The target is a HigA family addiction module antitoxin from an unclassified Terasakiella, and the sequence here may be one domain of it. Its site is a largely hydrophobic patch of helices and adjoining loops. The binder is a 124-residue nanobody, and both chains are numbered sequentially, without an antibody numbering scheme.

Target sequence: MTQDIIRREDLHKIDFSDICDGGTLVPVHPGEIILEDFLKPLDMTPYRLAKELHVPVNRMTAIVNGERAVTVDTGMRLSKFFGTTVEFWLRLQNAYDMSVTKVDLSKITPCNETAIQ

Starting nanobody: QVQLVESGGGLVQAGGSLTLSCVASGRTSSIKTMGWFRQAPGKEREFVAAILLRYGLTNYADSVKGRFTISRDDAKNTVYLQMNSLKPEETAVYYCAAGRSAGLGRREDYWDYWGQGTQVTVSS

Here is the predicted structure of the unmutated complex.
């Protein structure tokens, strides 16, 4: 597969080992992070979080159940409430999306292509 | 039960620098966040900085951005607050705090454990 030609790992690598449990890199839906790392330690329900964020309860429950993505809008609300950056949520969502997205890249030729050798 | 012990406070001239340390001990595996608050004489305790220990994500009060840096050690049981370009109005007791939630917010009720505080005095 020629699409594995060098990515600038220094520019794109976020340390995913800190997101995974036990040293295995397993991207999880951001909703699991919200539930397990933020809400449960606070004894807070998704219903209560939805009220704090001023979003519909069904949006919040769908997110924590892994059925709905964290959008920029929701990410901004979460960042304000929990004191994170917006990028924290968006990077978590991107990592999850990358883990589940399948794209056929076989017909795409890299633009930096050598005609000899 | 988690215990937090601050150190590094003292007297410094305006424009100077100081590094605070906070060591967490006890049941530290439950701690997701550590941070710093401060209380100046006659004022309410206010948020300064926080770090999400696993990911290194930080949050700073607007008043200290660019001058203060929070960091953690490799064992994630000690955090440091590097304070540069100190101002006299930053004279306060600085408290270390730790939370079981990954929240980095300024609300005190989301922080579970508190140190005894260390005095920082910035002379003009």
């Amino acid at each position: 597969m020629t699409q594995d030609i060098i990515r600038r790992e220094d520019l794109h690598k976020i340390d995913f080992s800190d997101i995974c449990d036990g040293g295995t890199l397993v991207p999880v839906h951001p909703g699991e992070i919200i539930l397990e790392d933020f809400l449960k330690p606070l004894d807070m329900t998704p219903y209560r979080l939805a009220k704090e964020l001023h979003v519909p309860v069904n949006r919040m429950t769908a997110i924590v159940n892994g059925e709905r993505a964290v959008t920029v809008d929701t990410g901004m609300r979460l960042s304000k409430f929990f004191g994170t950056t917006v990028e924290f949520w968006l990077r978590l969502q991107n990592a999850y999306d990358m883990s589940v997205t399948k794209v056929d890249l076989s017909k795409i030729t890299p633009c930096n292509e050598t005609a000899i050798q | 039960q988690v215990q937090l012990v601050e150190s590094g406070g003292g007297l410094v001239q305006a424009g100077g620098s100081l590094t605070l340390s906070c060591v967490a001990s006890g049941r530290t595996s439950s701690i997701k966040t550590m941070g710093w608050f401060r209380q100046a004489p006659g004022k309410e305790r206010e948020f300064v900085a926080a770090i999400l220990l696993r990911y290194g994500l930080t949050n700073y009060a607007d008043s200290v951005k660019g001058r203060f840096t929070i960091s953690r050690d490799d064992a994630k049981n000690t955090v440091y607050l590097q304070m540069n370009s100190l101002k006299p109005e930053e004279t306060a007791v600085y408290y270390c705090a730790a939370g079981r939630s990954a929240g980095l917010g300024r609300r005190e009720d989301y922080w579970d454990y508190w140190g005894q505080g260390t005095q920082v005095t910035v002379s003009s």

Every structure and every change in binding described here is computed, not measured.

At the start, the nanobody's CDR2 residues L52, Y55 and L57 gather around target F88, and its N59 hydrogen-bonds to the backbone of target G83. CDR3 runs across target D37, F38, L42, M44, F81 and F82, while K32 in CDR1 forms a salt bridge with target D37. Substitutions always refer to the nanobody, and the starting design is the first running best.

The Y110I mutant should bind the target far less avidly than the running best. In CDR3, Y110 lies against target L42, M44 and F81, whereas with isoleucine the complex has no reliable pose. A shorter, branched side chain probably cannot cover this hydrophobic surface as a flat ring does. Y110 stays.

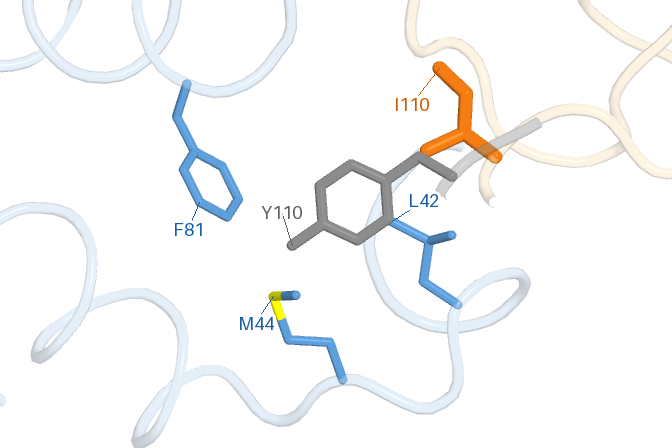
Y110I beside target L42, M44 and F81, with the old side chain gray, the new one orange and target residues blue. The close-ups each come from a single predicted structure, whose polar contacts are dashed; the text counts only contacts that most of the models share.

The predicted outcome of G105R for engagement of the target is a large loss. G105, in CDR3, makes a backbone-to-backbone hydrogen bond with target F82, and the arginine variant cannot be placed with confidence. A long, charged side chain is likely hard to accommodate against this nonpolar stretch, and it is not kept.

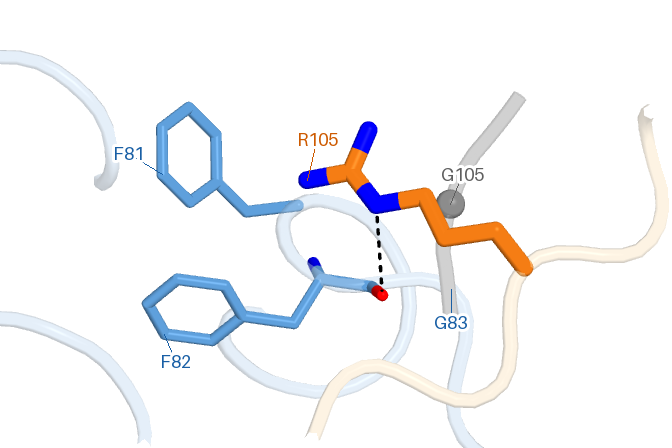
G105R with target F81, F82 and G83.

The binder carrying R54K+A102G+L104M+G105V is predicted to far outperform the running best in binding the target. In CDR2, K54 grazes target C20 and D21, where arginine had no steady contact. In CDR3, G102 keeps the backbone hydrogen bond to target D37 but gives up alanine's packing on D37 and F38. M104 keeps the backbone bond to target F82 and extends its packing from G83 to T84, while V105 trades glycine's backbone bond for packing on F82.

The pose shifts, and nanobody K32 loses its salt bridge to target D37. Added nonpolar contact around target F82 to T84 may outweigh the losses, but no single substitution can take the credit. All four pass into the new running best.

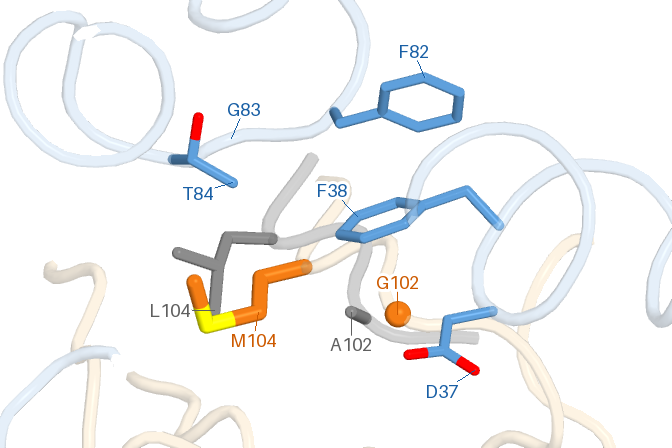
L104M and A102G with target D37, F38, F82, G83 and T84.

What R100F does to predicted binding, relative to the running best, is sharply reduce it. R100, in CDR3, only brushes target D37 and P41, yet phenylalanine leaves no dependable pose. Such light contact does not explain the result, though a positive charge near D37 or a role in shaping the loop could matter. R100 stays.

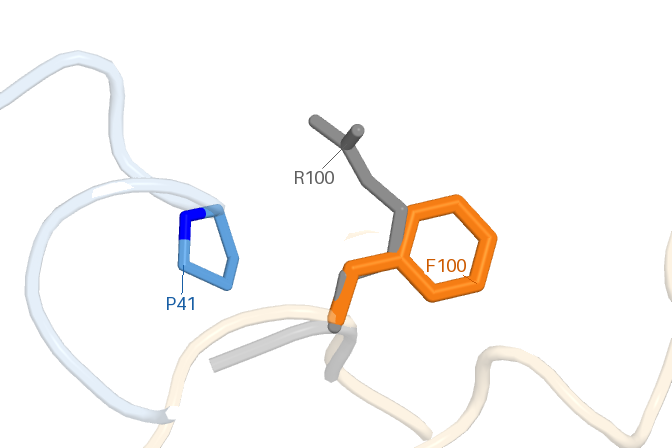
R100F near target P41, with the variant laid onto the earlier design's pose.

The G99Q mutant should bind less avidly than the running best. Neither residue makes steady target contact from this CDR3 position. Elsewhere, nanobody K54 gains a salt bridge and Y55 a hydrogen bond to target D37, while N59 stops packing on target G83. The effect is presumably indirect, through loop shape, and the new polar contacts do not compensate. G99 stays.

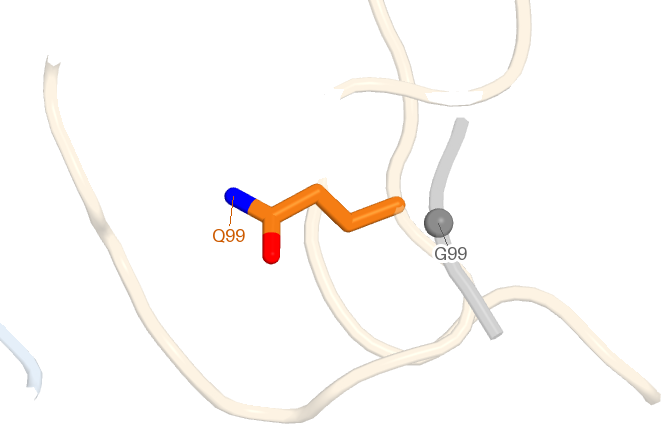
G99Q, with no target residue close enough to be drawn.

For M104Y, the computed outcome is a large loss of target engagement. M104 bonds to the backbone of target F82 and packs on G83 and T84, but tyrosine yields no credible placement. Leucine and methionine both allow that hydrogen bond, so a bulky, rigid ring may keep the backbones apart. M104 is retained.

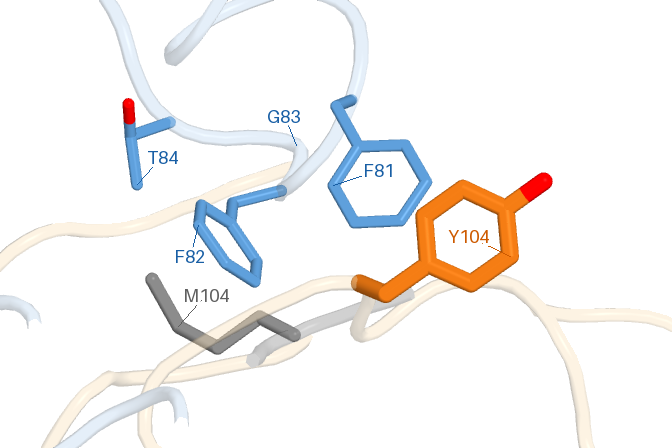
M104Y with target F81, F82, G83 and T84.

Carrying Y110F, the binder is expected to outperform the running best. By this stage Y110 makes only glancing contact with target R48 and F81. With a shift in pose, F110 packs on target L42, F81 and F82. Dropping the hydroxyl plausibly lets the ring settle into the hydrophobic patch, and together with Y110I this suggests that ring shape matters as well as hydrophobicity. This variant becomes the running best.

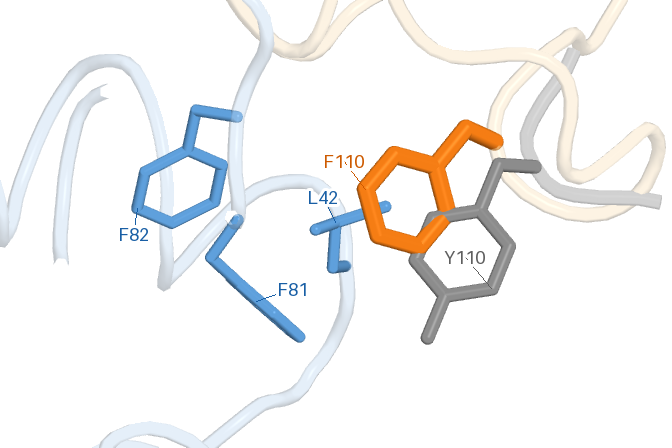
Y110F with target L42, F81 and F82, the old binder laid onto the new pose.

What N59S does to modelled binding is greatly reduce it. N59, in CDR2, packs on target G83, whereas serine scarcely reaches it and the pose shifts. The shorter side chain seems to leave this edge of the interface unsupported. N59 stays.

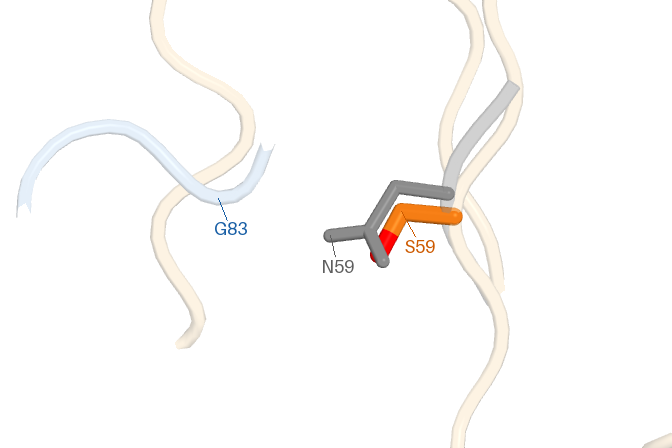
N59S beside target G83.

The L52I mutant should bind far less avidly than the running best. L52, in CDR2, rests on target F88, and its isomer gives no trustworthy pose. Size and hydrophobicity barely change, so branching next to the backbone is the likely problem. L52 is kept.

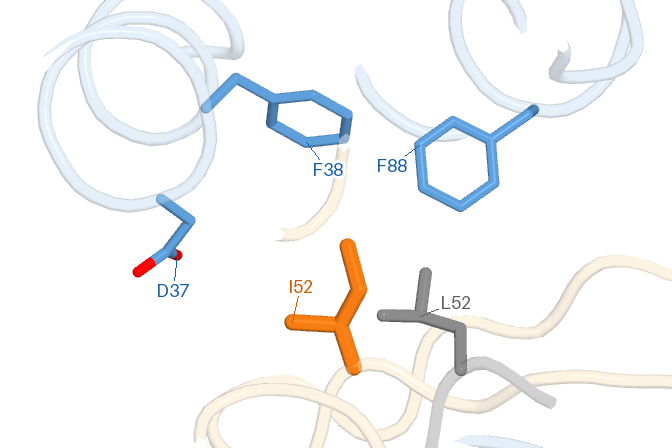
L52I with target D37, F38 and F88.

The predicted outcome of R107M is a large loss in engagement. R107, in CDR3, sits close to the like charge of target R48, while methionine has no steady target contact. The pose shifts and nanobody F110 comes off target F82. Removing an apparent repulsion might seem helpful, and the contacts do not fully explain the loss. Arginine may help to organize the loop, and it stays.

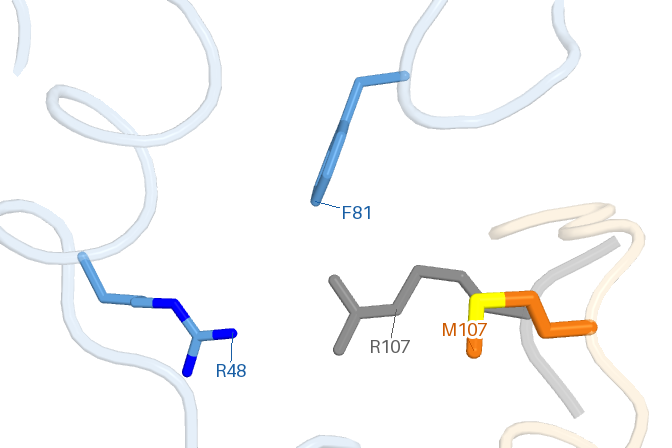
R107M with target R48 and F81.

The binder carrying K54G+R100K+S101G+R107T is predicted to fall far short of the running best. Beforehand, K54 grazes target D18 and D37, R100 grazes D37 and P41, and R107 lies near R48. S101, in CDR3, hydrogen-bonds to the backbone of target F38 and packs on L42. Afterward there is no reliable pose. Losing serine's hydroxyl or loosening the loops with glycines could contribute, but the causes cannot be separated. None of these substitutions is carried forward.

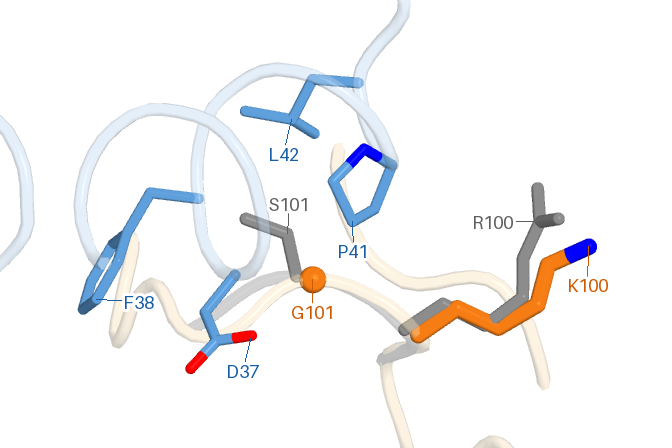
S101G and R100K with target D37, F38, P41 and L42, the variant laid onto the earlier design's pose.

What N59D does to computed binding is cut it sharply. Instead of packing on target G83, the aspartate hydrogen-bonds to and packs on target T85, in a different pose. The new bond thus belongs to another arrangement and is no addition to the old one. With N59S, this suggests that both the length and the neutral amide of asparagine matter. N59 remains.

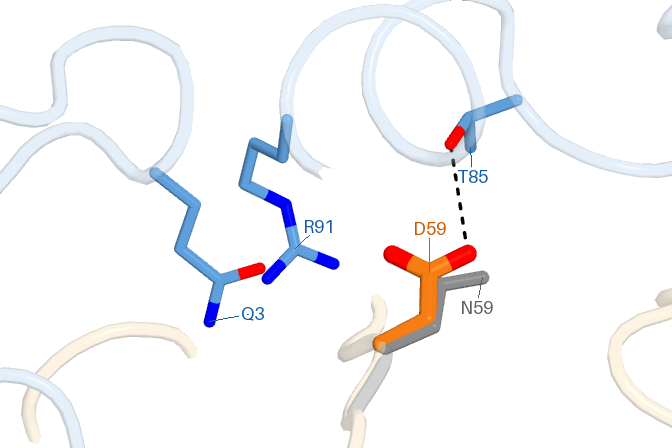
N59D with target Q3, T85 and R91, the old binder laid onto the new pose.

The L52V mutant should bind much less avidly than the running best. Leucine's packing on target F88 again gives way to an uncertain pose. Valine shares isoleucine's early branching and is shorter too, which supports the idea that leucine's shape suits this ring. L52 stays.

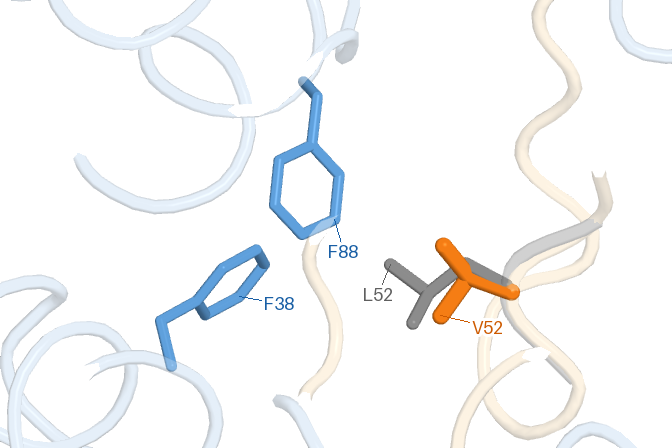
L52V with target F38 and F88, the variant laid onto the earlier design's pose.

For G102S, the predicted outcome is a large loss. G102 makes a backbone hydrogen bond with target D37, and the serine variant finds no convincing placement. Alanine made the same bond in the starting design, so glycine is not the only residue that fits, but the present pose may leave little room for a side chain with a hydroxyl. G102 is kept.

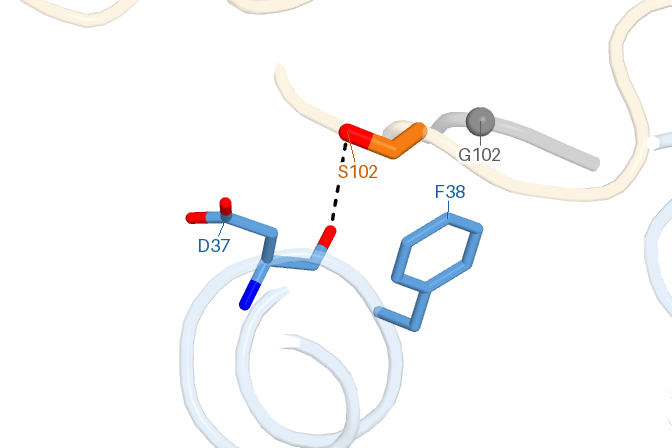
G102S with target D37 and F38.

With Y55G, the binder is expected to underperform the running best by a wide margin. Y55, in CDR2, packs on target D18 and F88, and without its ring no dependable pose emerges. Glycine removes a broad packing surface and probably loosens the loop as well. Y55 stays.

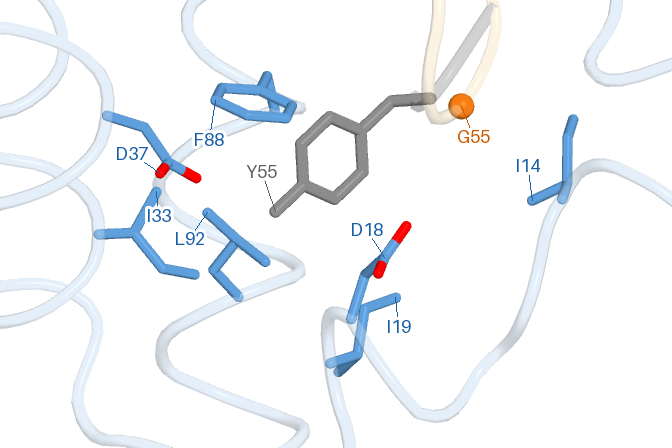
Y55G with target I14, D18, I19, I33, D37, F88 and L92, the variant laid onto the earlier design's pose.

What G103A does to predicted binding is improve it. G103, in CDR3, lightly touches target F38 and F82, and alanine adds a light touch on L42. As the pose shifts, nanobody S101 gains packing on target P41 but loses its hydrogen bond to F38, and nanobody F110 stops packing on target F81 and F82. This mixed exchange does not account for the gain by itself. The methyl group may fill a small hydrophobic gap or steady the loop. This variant is the new running best.

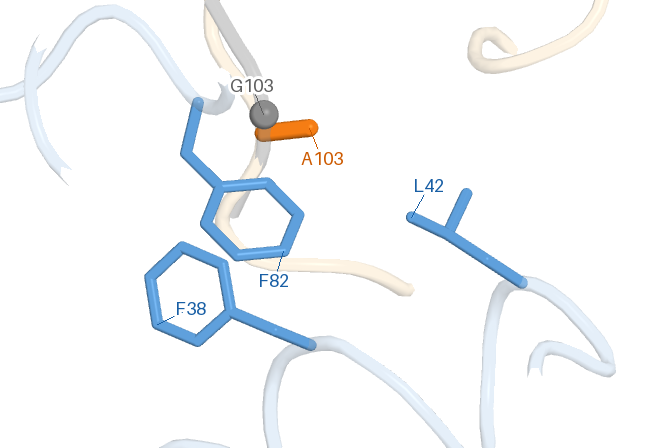
G103A with target F38, L42 and F82.

The S101P mutant should bind far less avidly than the running best. S101 now packs on target P41 and L42, and proline leaves the complex without a reliable pose. Proline restricts the backbone and removes its amide hydrogen, which could distort the loop right beside nanobody G102 and its bond to target D37. S101 stays.

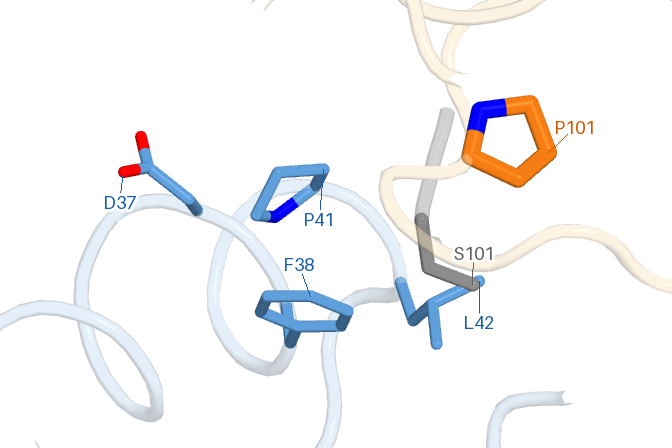
S101P with target D37, F38, P41 and L42.

The computed outcome of V105A for engagement of the target is a loss. V105 packs on target F82, which alanine only skims. The pose shifts: nanobody S101 regains its bond to target F38 but leaves P41, nanobody A103 packs on target F82, and nanobody F110 returns to target F81. These gains apparently cannot replace valine's contact. Given G105R as well, the position seems to suit a compact nonpolar side chain larger than alanine. V105 is kept.

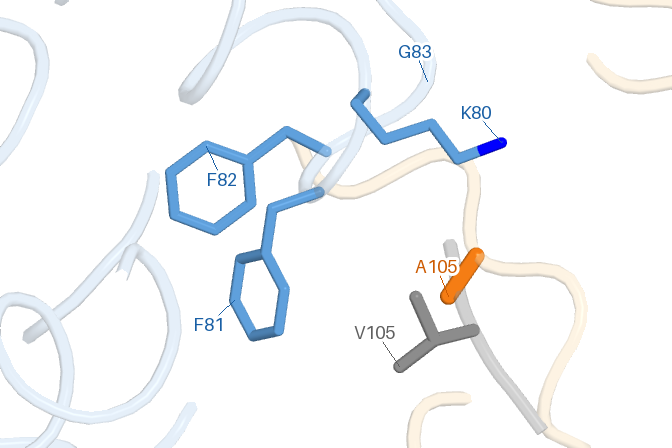
V105A with target K80, F81, F82 and G83.

The best design overall carries R54K+A102G+G103A+L104M+G105V+Y110F. It is predicted to bind far better than the starting nanobody, and its interface is modelled with confidence.

Final nanobody: QVQLVESGGGLVQAGGSLTLSCVASGRTSSIKTMGWFRQAPGKEREFVAAILLKYGLTNYADSVKGRFTISRDDAKNTVYLQMNSLKPEETAVYYCAAGRSGAMVRREDFWDYWGQGTQVTVSS

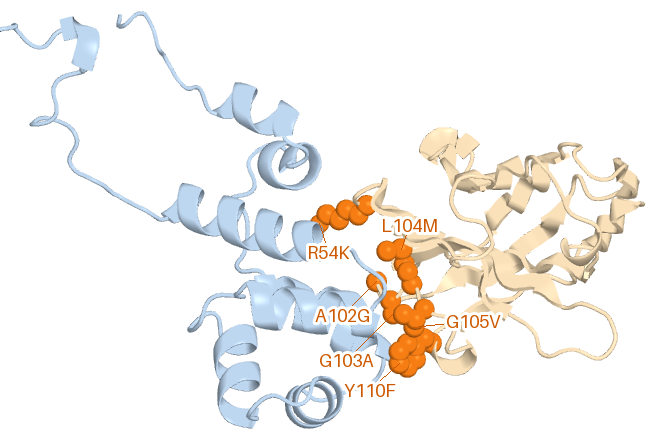
The whole final complex, with the target pale blue, the binder pale orange and side chains that differ from the start as orange spheres.

For this target, the predictions favor close nonpolar packing anchored by backbone hydrogen bonds. In CDR2, they favor leucine at 52 and tyrosine at 55 against target F88, with the untested L57 covering target T84, T85 and F88, and asparagine at 59 against target G83. In CDR3, they favor a small serine at 101 against target P41 and L42, alanine at 103, valine at 105 against target F82, and phenylalanine at 110 against target L42. Nanobody G102 and M104 supply the backbone bonds to target D37 and F82, although their advantage over the original residues was never isolated.

The predictions argue against isoleucine or valine at 52, glycine at 55, serine or aspartate at 59, proline at 101, serine at 102, tyrosine at 104, arginine or alanine at 105, and isoleucine at 110. They also favor keeping nanobody G99, R100 and R107, which make little direct contact. Neither an extra polar contact nor the removal of a like-charge pair is enough to improve predicted binding here, and the fit of the whole loop appears to count for more.